Student: The target is an HTH LytTR-type domain-containing protein from Paenibacillus, possibly just one domain of it: MLQVSSAAPSRNVYEEFNPKLDAYYFKIGDYGLISFHGRNYTIKKRMSSADKAKLLSDSSFYRLTSNFYVNLDKITHIENQALYFKDKISGDKCIPVSRRTQEQIRRLLIKMNHIAI

The starting binder is a nanobody, numbered sequentially along its chain: EVQLVESGGGLVQAGESLRLSCAASGSISSYFWVGWYRQPPGKQREGVAAIILGDILEYAESVKGRFAISKANAKNTVYLQMNSLRPEDTAVYYCKVANLRTSYWGQGTQVTVSS

Folding the sequences together gives this model.
């Protein structure tokens, strides 16, 4: 059987996709089609009502709007009213947010990871 | 998995300075918590300084104004500048990086401050 490598060396997200581990954020489109956005890819899936409910109830994801969720575990810094998911120069992996939303997410991440200093 | 190796520790006189470095085997920019802990002789490990979400700096009250944390993402390195050292700063200093679900520790470097 011929095996063809088509993905990055560490993980093949097309075979082992896990939203919590792989997605930076996702958007809910028409007719239940969900677009998962990762490092340099987008995976679109139509999800059952049960799988969708599990996804939306997962505490790893923060609701920006009814159709737009960000993965809190993938946010690496917050600067100038934008969420960043990797230390890249390119701006295509940042999400603009309101000042209020920026501060809400900042407080949440600090509280969840606060170390008594 | 990332490996962290601290360096720059040593024996110094009170009032002197030291700069600690923590070299990571992988990208530290992937962690929204990056910082330093220390373990004084016979005591529990305690937090010293951290960089949170890329730009929030936190310090233990006992080191504010004397210590400064920084990082160089391109070099995968975290620094701790320690000025005006006191005998009570004597400890093994540990580097740590963390996300929501994971954290990694270095093996530590000894800092000894004599009076």
């Amino acid at each position: 059987m011929l095996q063809v490598s088509s993905a990055a060396p560490s993980r093949n997200v097309y075979e082992e996709f896990n939203p919590k581990l792989d997605a930076y954020y996702f958007k809910i489109g028409d007719y239940g089609l969900i677009s998962f956005h990762g490092r340099n890819y987008t995976i679109k899936k139509r999800m059952s009502s049960a799988d969708k409910a599990k996804l939306l109830s997962d505490s790893s994801f923060y609701r920006l709007t009814s159709n737009f969720y960000v993965n809190l575990d993938k946010i690496t810094h917050i600067e100038n009213q934008a969420l960043y998911f990797k230390d890249k120069i390119s701006g295509d992996k940042c999400i603009p947010v309101s000042r209020r939303t920026q501060e809400q997410i900042r407080r949440l991440l600090i509280k969840m990871n606060h170390i008594a200093i | 998995e990332v490996q962290l190796v601290e360096s720059g520790g040593g024996l110094v006189q009170a009032g002197e300075s030291l700069r600690l470095s923590c070299a990571a085997s992988g990208s530290i920019s992937s962690y929204f918590w990056v910082g330093w802990y220390r373990q004084p002789p016979g005591k529990q490990r305690e937090g010293v300084a951290a960089i949170i979400l890329g730009d929030i700096l936190e310090y233990a009250e006992s080191v504010k104004g004397r210590f400064a944390i920084s990082k160089a993402n391109a070099k995968n390195t975290v620094y701790l500048q320690m000025n005006s050292l006191r005998p009570e700063d004597t400890a093994v200093y540990y580097c740590k990086v963390a996300n929501l679900r994971t954290s990694y520790w270095g093996q530590g470097t000894q800092v000894t401050v004599s009076s």

How does it sit on the target?

Tutor: It has no reliable docking position. All structures and binding effects here are computed, not measured. Each variant is compared with the parent, the best design up to that point.

Student: What does L53R do in the binder's CDR2?

Tutor: Predicted affinity is lower. It trades a hydrophobic side chain for a positive one, but with neither design confidently docked, no contact explains the result.

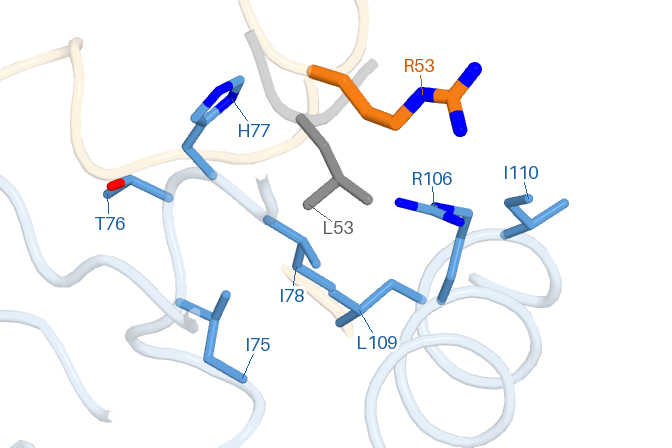
L53R near target I75 to I78, R106, L109 and I110, with the old side chain gray, the new one orange and target residues blue. Only one of the repeated predictions is pictured each time, with dashes for its possible hydrogen bonds; some don't hold up in repeat predictions, and the text doesn't count them.

Student: And W33I, in CDR1?

Tutor: That is predicted to destabilize the complex. An aromatic ring is gone, though the placement is too uncertain to say what it touched.

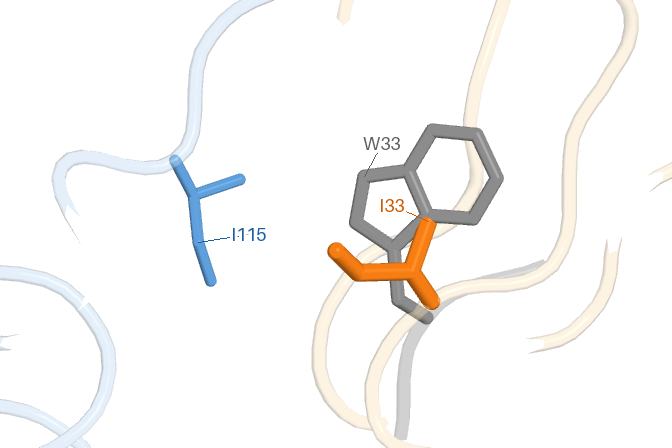
W33I near target I115, with the old binder laid onto the new pose.

Student: What about Y59V/R101N, in CDR2 and CDR3?

Tutor: The pair has lower predicted affinity. The binding mode is still unresolved, and neither swap can be singled out.

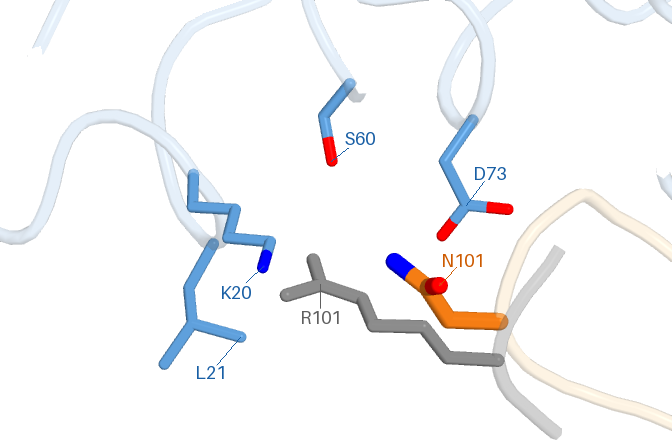
R101N with target K20, L21, S60 and D73.

Student: How does I56E fare in CDR2?

Tutor: Adding this negative charge is predicted to destabilize the complex. Again there is no trustworthy pose to explain why, so the starting design remains the parent.

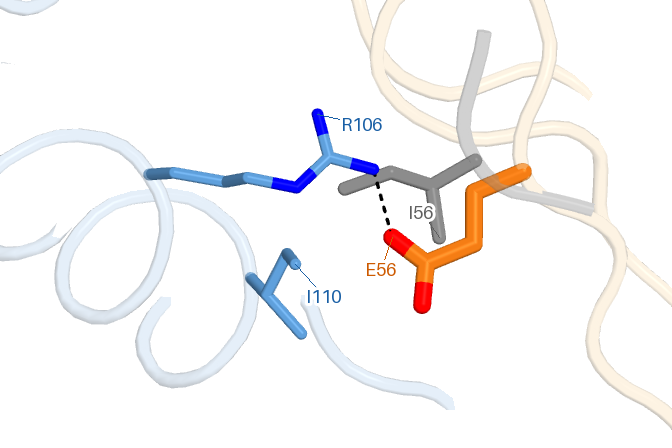
I56E with target R106 and I110.

Student: What happens with N99T/L100F in CDR3?

Tutor: Predicted affinity is higher, and the nanobody now docks in a defined way. Its T99 side chain and F100 backbone hydrogen-bond to target D73, while the F100 ring rests against target L72, D73, L109 and M112. Hydrophobic packing beside polar bonds plausibly anchors the loop, though the swaps share the credit. Both carry forward.

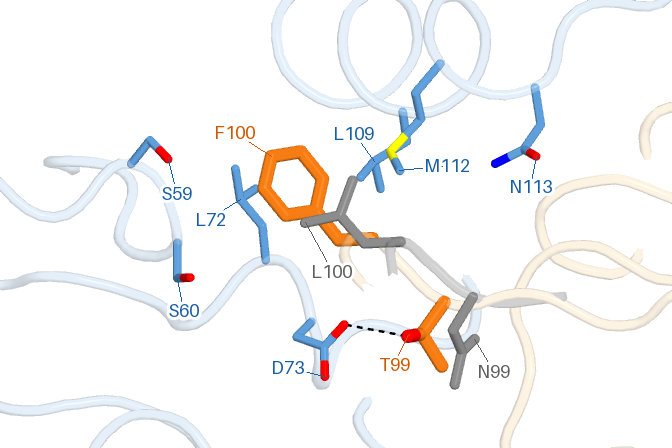
N99T/L100F with target L72, D73, L109, M112 and N113.

Student: Then R101S, next door?

Tutor: It is predicted to stabilize the complex and joins the parent. The arginine hydrogen-bonded to target S60 but lay near target K20, another positive charge. Serine keeps the backbone bond to target D73 and adds a side-chain bond to it. Relieving repulsion while giving the carboxylate a hydroxyl partner probably helps. The binder's F100 also reaches target L108 now.

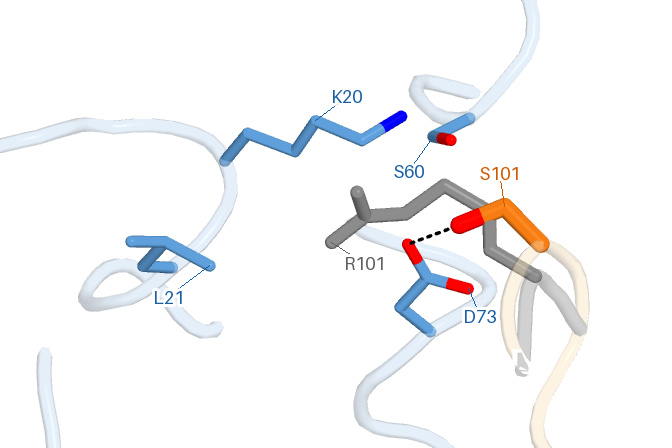
R101S with target K20, L21, S60 and D73.

Student: What about T99N/S101K in the same loop?

Tutor: Predicted affinity is lower. The lysine forms a salt bridge with target D58 and a hydrogen bond with target S59, and binder T102 gains bonds to target D73. However, the serine's side-chain bond to D73 disappears, and N99 bonds to that residue's backbone instead of its side chain. The two original hydroxyls may be worth more than the new contacts.

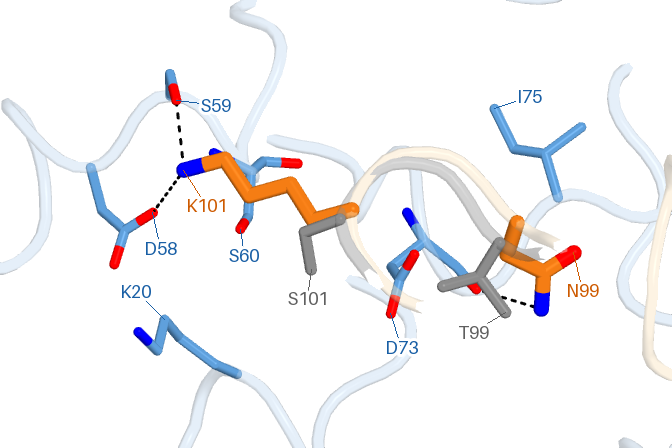
T99N/S101K with target K20, D58, S59, S60, D73 and I75.

Student: What does F32S do in CDR1?

Tutor: The complex is predicted to be more stable, so the serine stays. Phenylalanine lay against target T76 and L109, whereas serine only grazes target I75 and T76. The contacts alone don't explain the gain, but the ring may have crowded this spot.

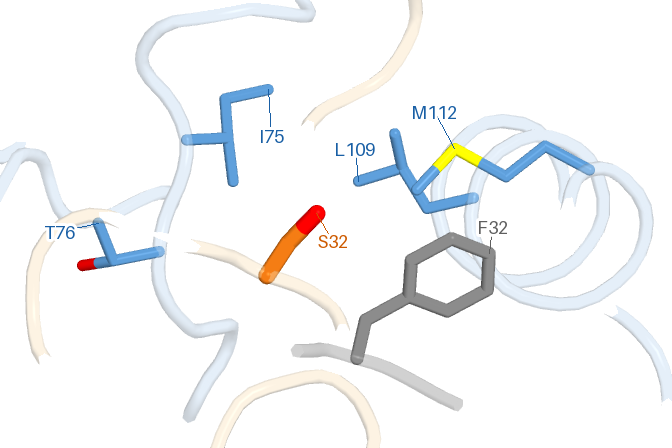
F32S with target I75, T76, L109 and M112.

Student: And W33F/D55Y, across CDR1 and CDR2?

Tutor: Together they give higher predicted affinity, and both are kept. F33 gives up the tryptophan's hydrogen bond to the backbone of target N113 but still leans on N113 and I115. The binder's D55 had no lasting contact, while Y55 meets target I78, and binder S32 settles against target T76. Added hydrophobic contact could explain this, but neither swap is isolated.

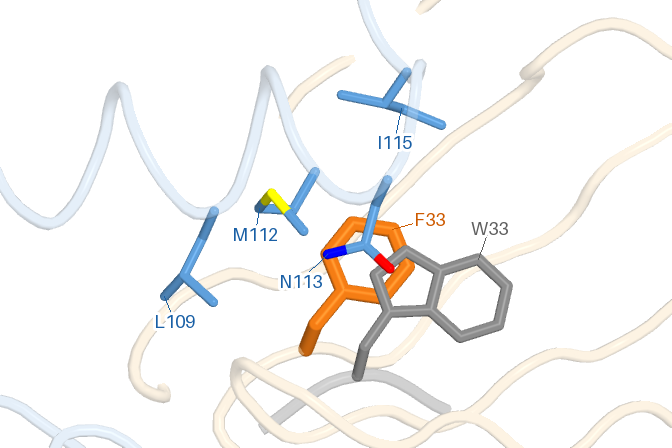
W33F with target L109, M112, N113 and I115.

Student: How about I52W/T99Y, in CDR2 and CDR3?

Tutor: Predicted affinity is far lower, and the defined pose is lost. The binder's I52 had nestled against target L109 and I110, and T99 had bonded to target D73. Either large ring might be too bulky for its site.

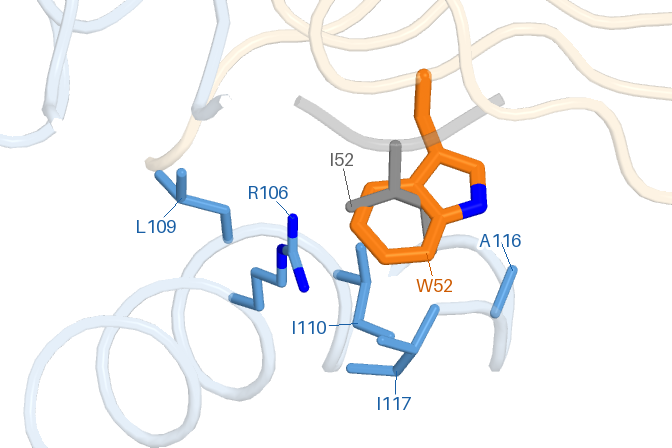
I52W with target R106, L109, I110, A116 and I117.

Student: What about E58D in CDR2?

Tutor: It is predicted to destabilize the complex. Both acids form a salt bridge with target R106, but only glutamate also touches target I110. Its extra methylene seems to provide useful packing along with the charge.

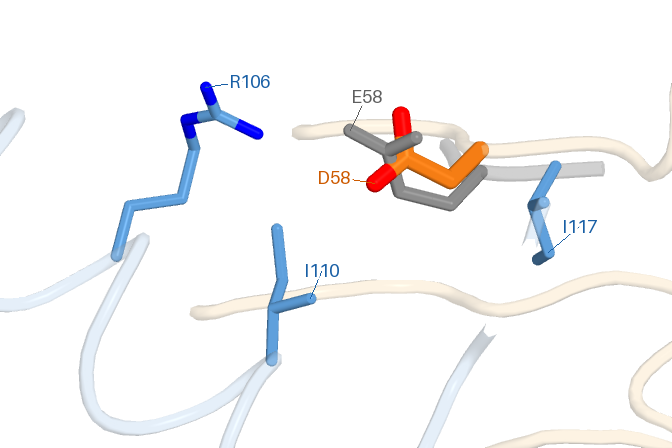
E58D with target R106, I110 and I117.

Student: And S29G/Y31S in CDR1?

Tutor: Predicted affinity is much lower. Both positions merely brush target T76 before and after, so the contacts don't account for it. Gaining a flexible glycine and losing a ring might loosen the loop.

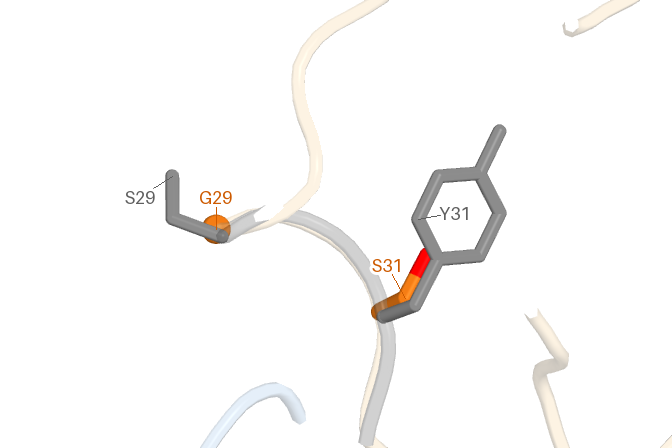
S29G/Y31S, with no target residue close enough to be drawn.

Student: What does I56Y do in CDR2?

Tutor: This swap is predicted to stabilize the complex and enters the parent. Isoleucine touched only target R106, while tyrosine spans R106 and I78. Binder Y55 loses its contact with I78, and binder L53 its contact with target I105. A broad ring probably suits a surface made of an arginine and an aliphatic side chain.

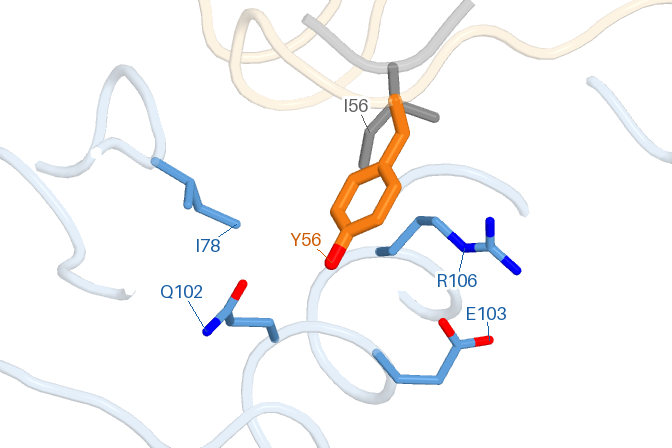
I56Y with target I78, Q102, E103 and R106.

Student: How does F100H fare in CDR3?

Tutor: Predicted affinity is about the same, so the parent keeps phenylalanine. Histidine retains target L72, M112 and the backbone bond to D73. It gives up target I105, L108 and L109 but lies against S59, S60 and D73, while binder L53 picks up target I75 and I105. These changes may offset one another.

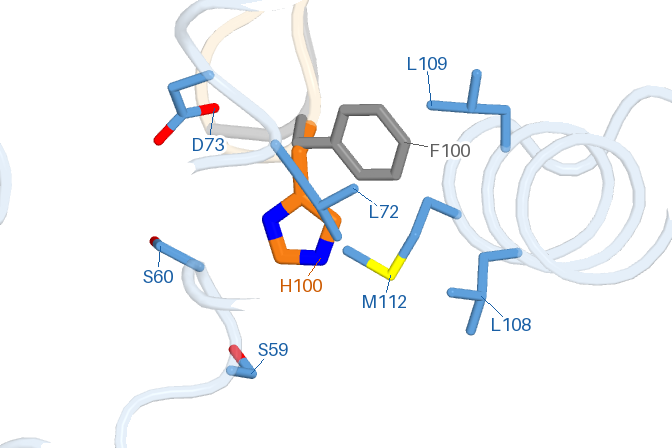
F100H with target S59, S60, L72, D73, L108, L109 and M112.

Student: And Y59F, at the end of CDR2?

Tutor: Predicted stability is essentially unchanged, and the swap is not kept. Either ring only skims target I117, so the hydroxyl appears to matter little.

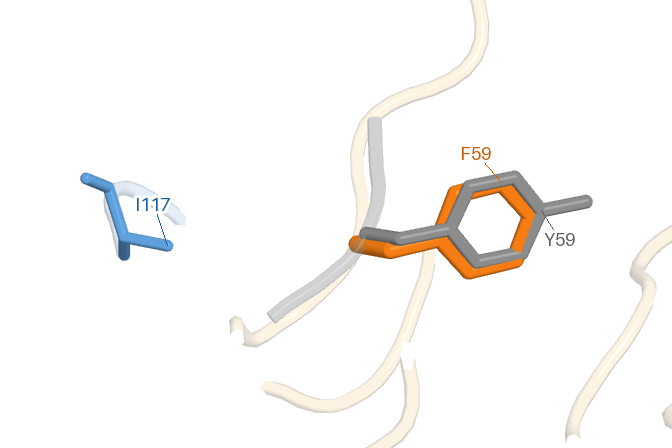
Y59F with target I117.

Student: What about F100N?

Tutor: Predicted affinity is lower. Asparagine keeps the backbone bond to target D73 and touches L72 and M112, but loses I105, L108 and L109. Binder T99 also loses its bond to D73. Since histidine is tolerated, the likely problem is the missing ring more than polarity itself.

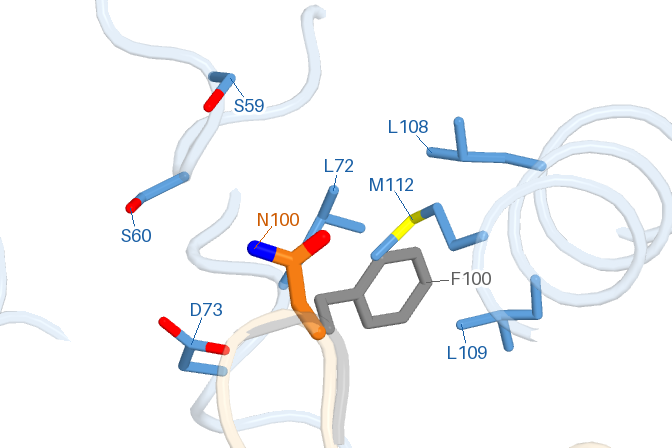
F100N with target S59, S60, L72, D73, L108, L109 and M112.

Student: What happens with S32K in CDR1?

Tutor: It is predicted to destabilize the complex severely. The parent's serine fits against target T76 and L109. Lysine leaves T76 and bonds to the backbones of target D73 and I75. Meanwhile, binder L53 loses its contact with target H77 and its backbone-to-backbone bond with I78, and binder S30 leaves target K86. The long side chain probably displaces the neighboring loops, at a cost that new bonds don't repay.

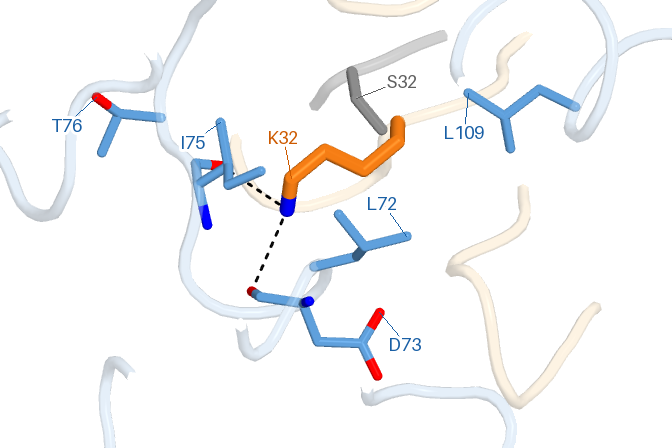
S32K with target L72, D73, I75, T76 and L109.

Student: And I52Y/F100L, in CDR2 and CDR3?

Tutor: Predicted affinity is far lower. Y52 keeps the isoleucine's contacts with target R106, L109 and I110 and adds a hydrogen bond to R106. L100 retains only target L72 and L109, losing I105, L108, M112 and the backbone bond to D73. A weakened CDR3 anchor is a plausible cause, but extra bulk at binder position 52 could also contribute.

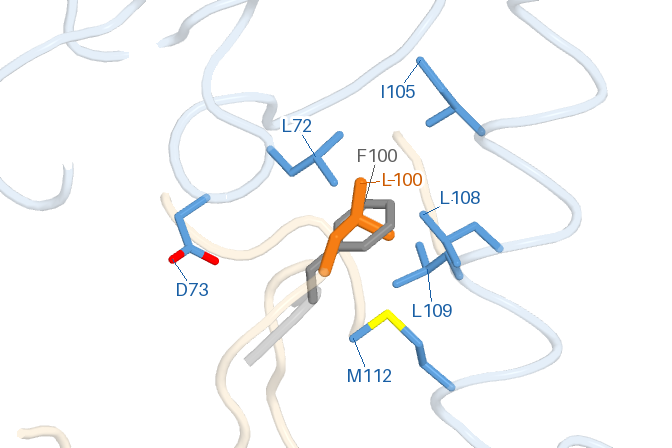
F100L with target L72, D73, I105, L108, L109 and M112.

Student: What does S32I do?

Tutor: The complex is predicted to be less stable. Isoleucine keeps target L109 but exchanges T76 for I75, and the binder's S30, L53 and Y56 lose contact with target K86, H77 and I78, respectively. Phenylalanine, lysine and isoleucine all trail serine here, which suggests that space is tight.

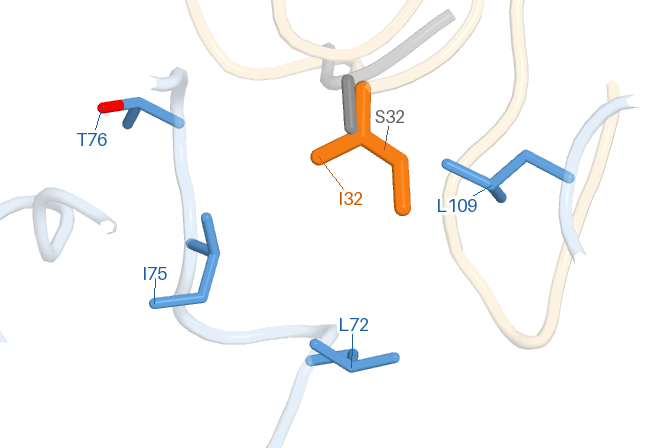
S32I with target L72, I75, T76 and L109.

Student: Which design comes out best overall?

Tutor: The one carrying F32S/W33F/D55Y/I56Y/N99T/L100F/R101S, with a confidently modelled interface and far higher predicted affinity than the start: EVQLVESGGGLVQAGESLRLSCAASGSISSYSFVGWYRQPPGKQREGVAAIILGYYLEYAESVKGRFAISKANAKNTVYLQMNSLRPEDTAVYYCKVATFSTSYWGQGTQVTVSS

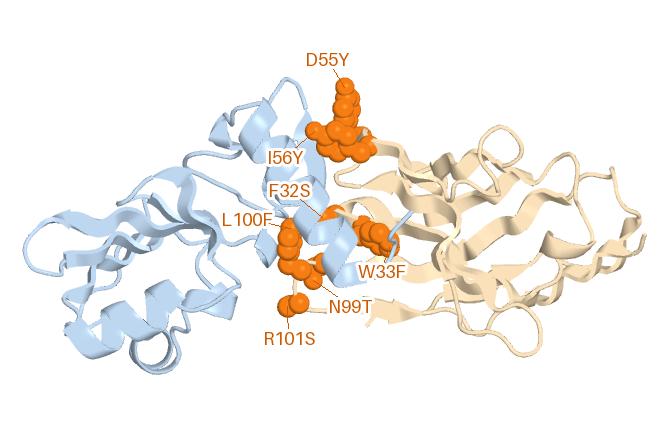
The final complex, with the target pale blue, the binder pale orange and side chains that differ from the start as orange spheres.

Student: So what does this target want from a binder?

Tutor: In CDR3, the predictions favor small hydroxyl side chains at 99 and 101, bonding to target D73. Between them they favor a ring at 100, either phenylalanine against target L72, I105, L108, L109 and M112, or histidine with somewhat different contacts.

In CDR2, they favor isoleucine at 52 against target R106, L109 and I110, tyrosine at 56 across target I78 and R106, and glutamate at 58 to reach both R106 and I110. Binder L53 adds a backbone bond to target I78.

In CDR1, they favor a small serine at 32, with F33 resting on target N113 and I115. The binder's Y37 and K96 also bond to N113, though neither is varied.

The predictions argue against bulk at 32, a shorter acid at 58 and asparagine at 100. From paired swaps, they also caution against large rings at 52 and 99, lysine at 101, and trimming 29 and 31 together. An added hydrogen bond or salt bridge does not ensure higher predicted affinity when existing contacts are lost.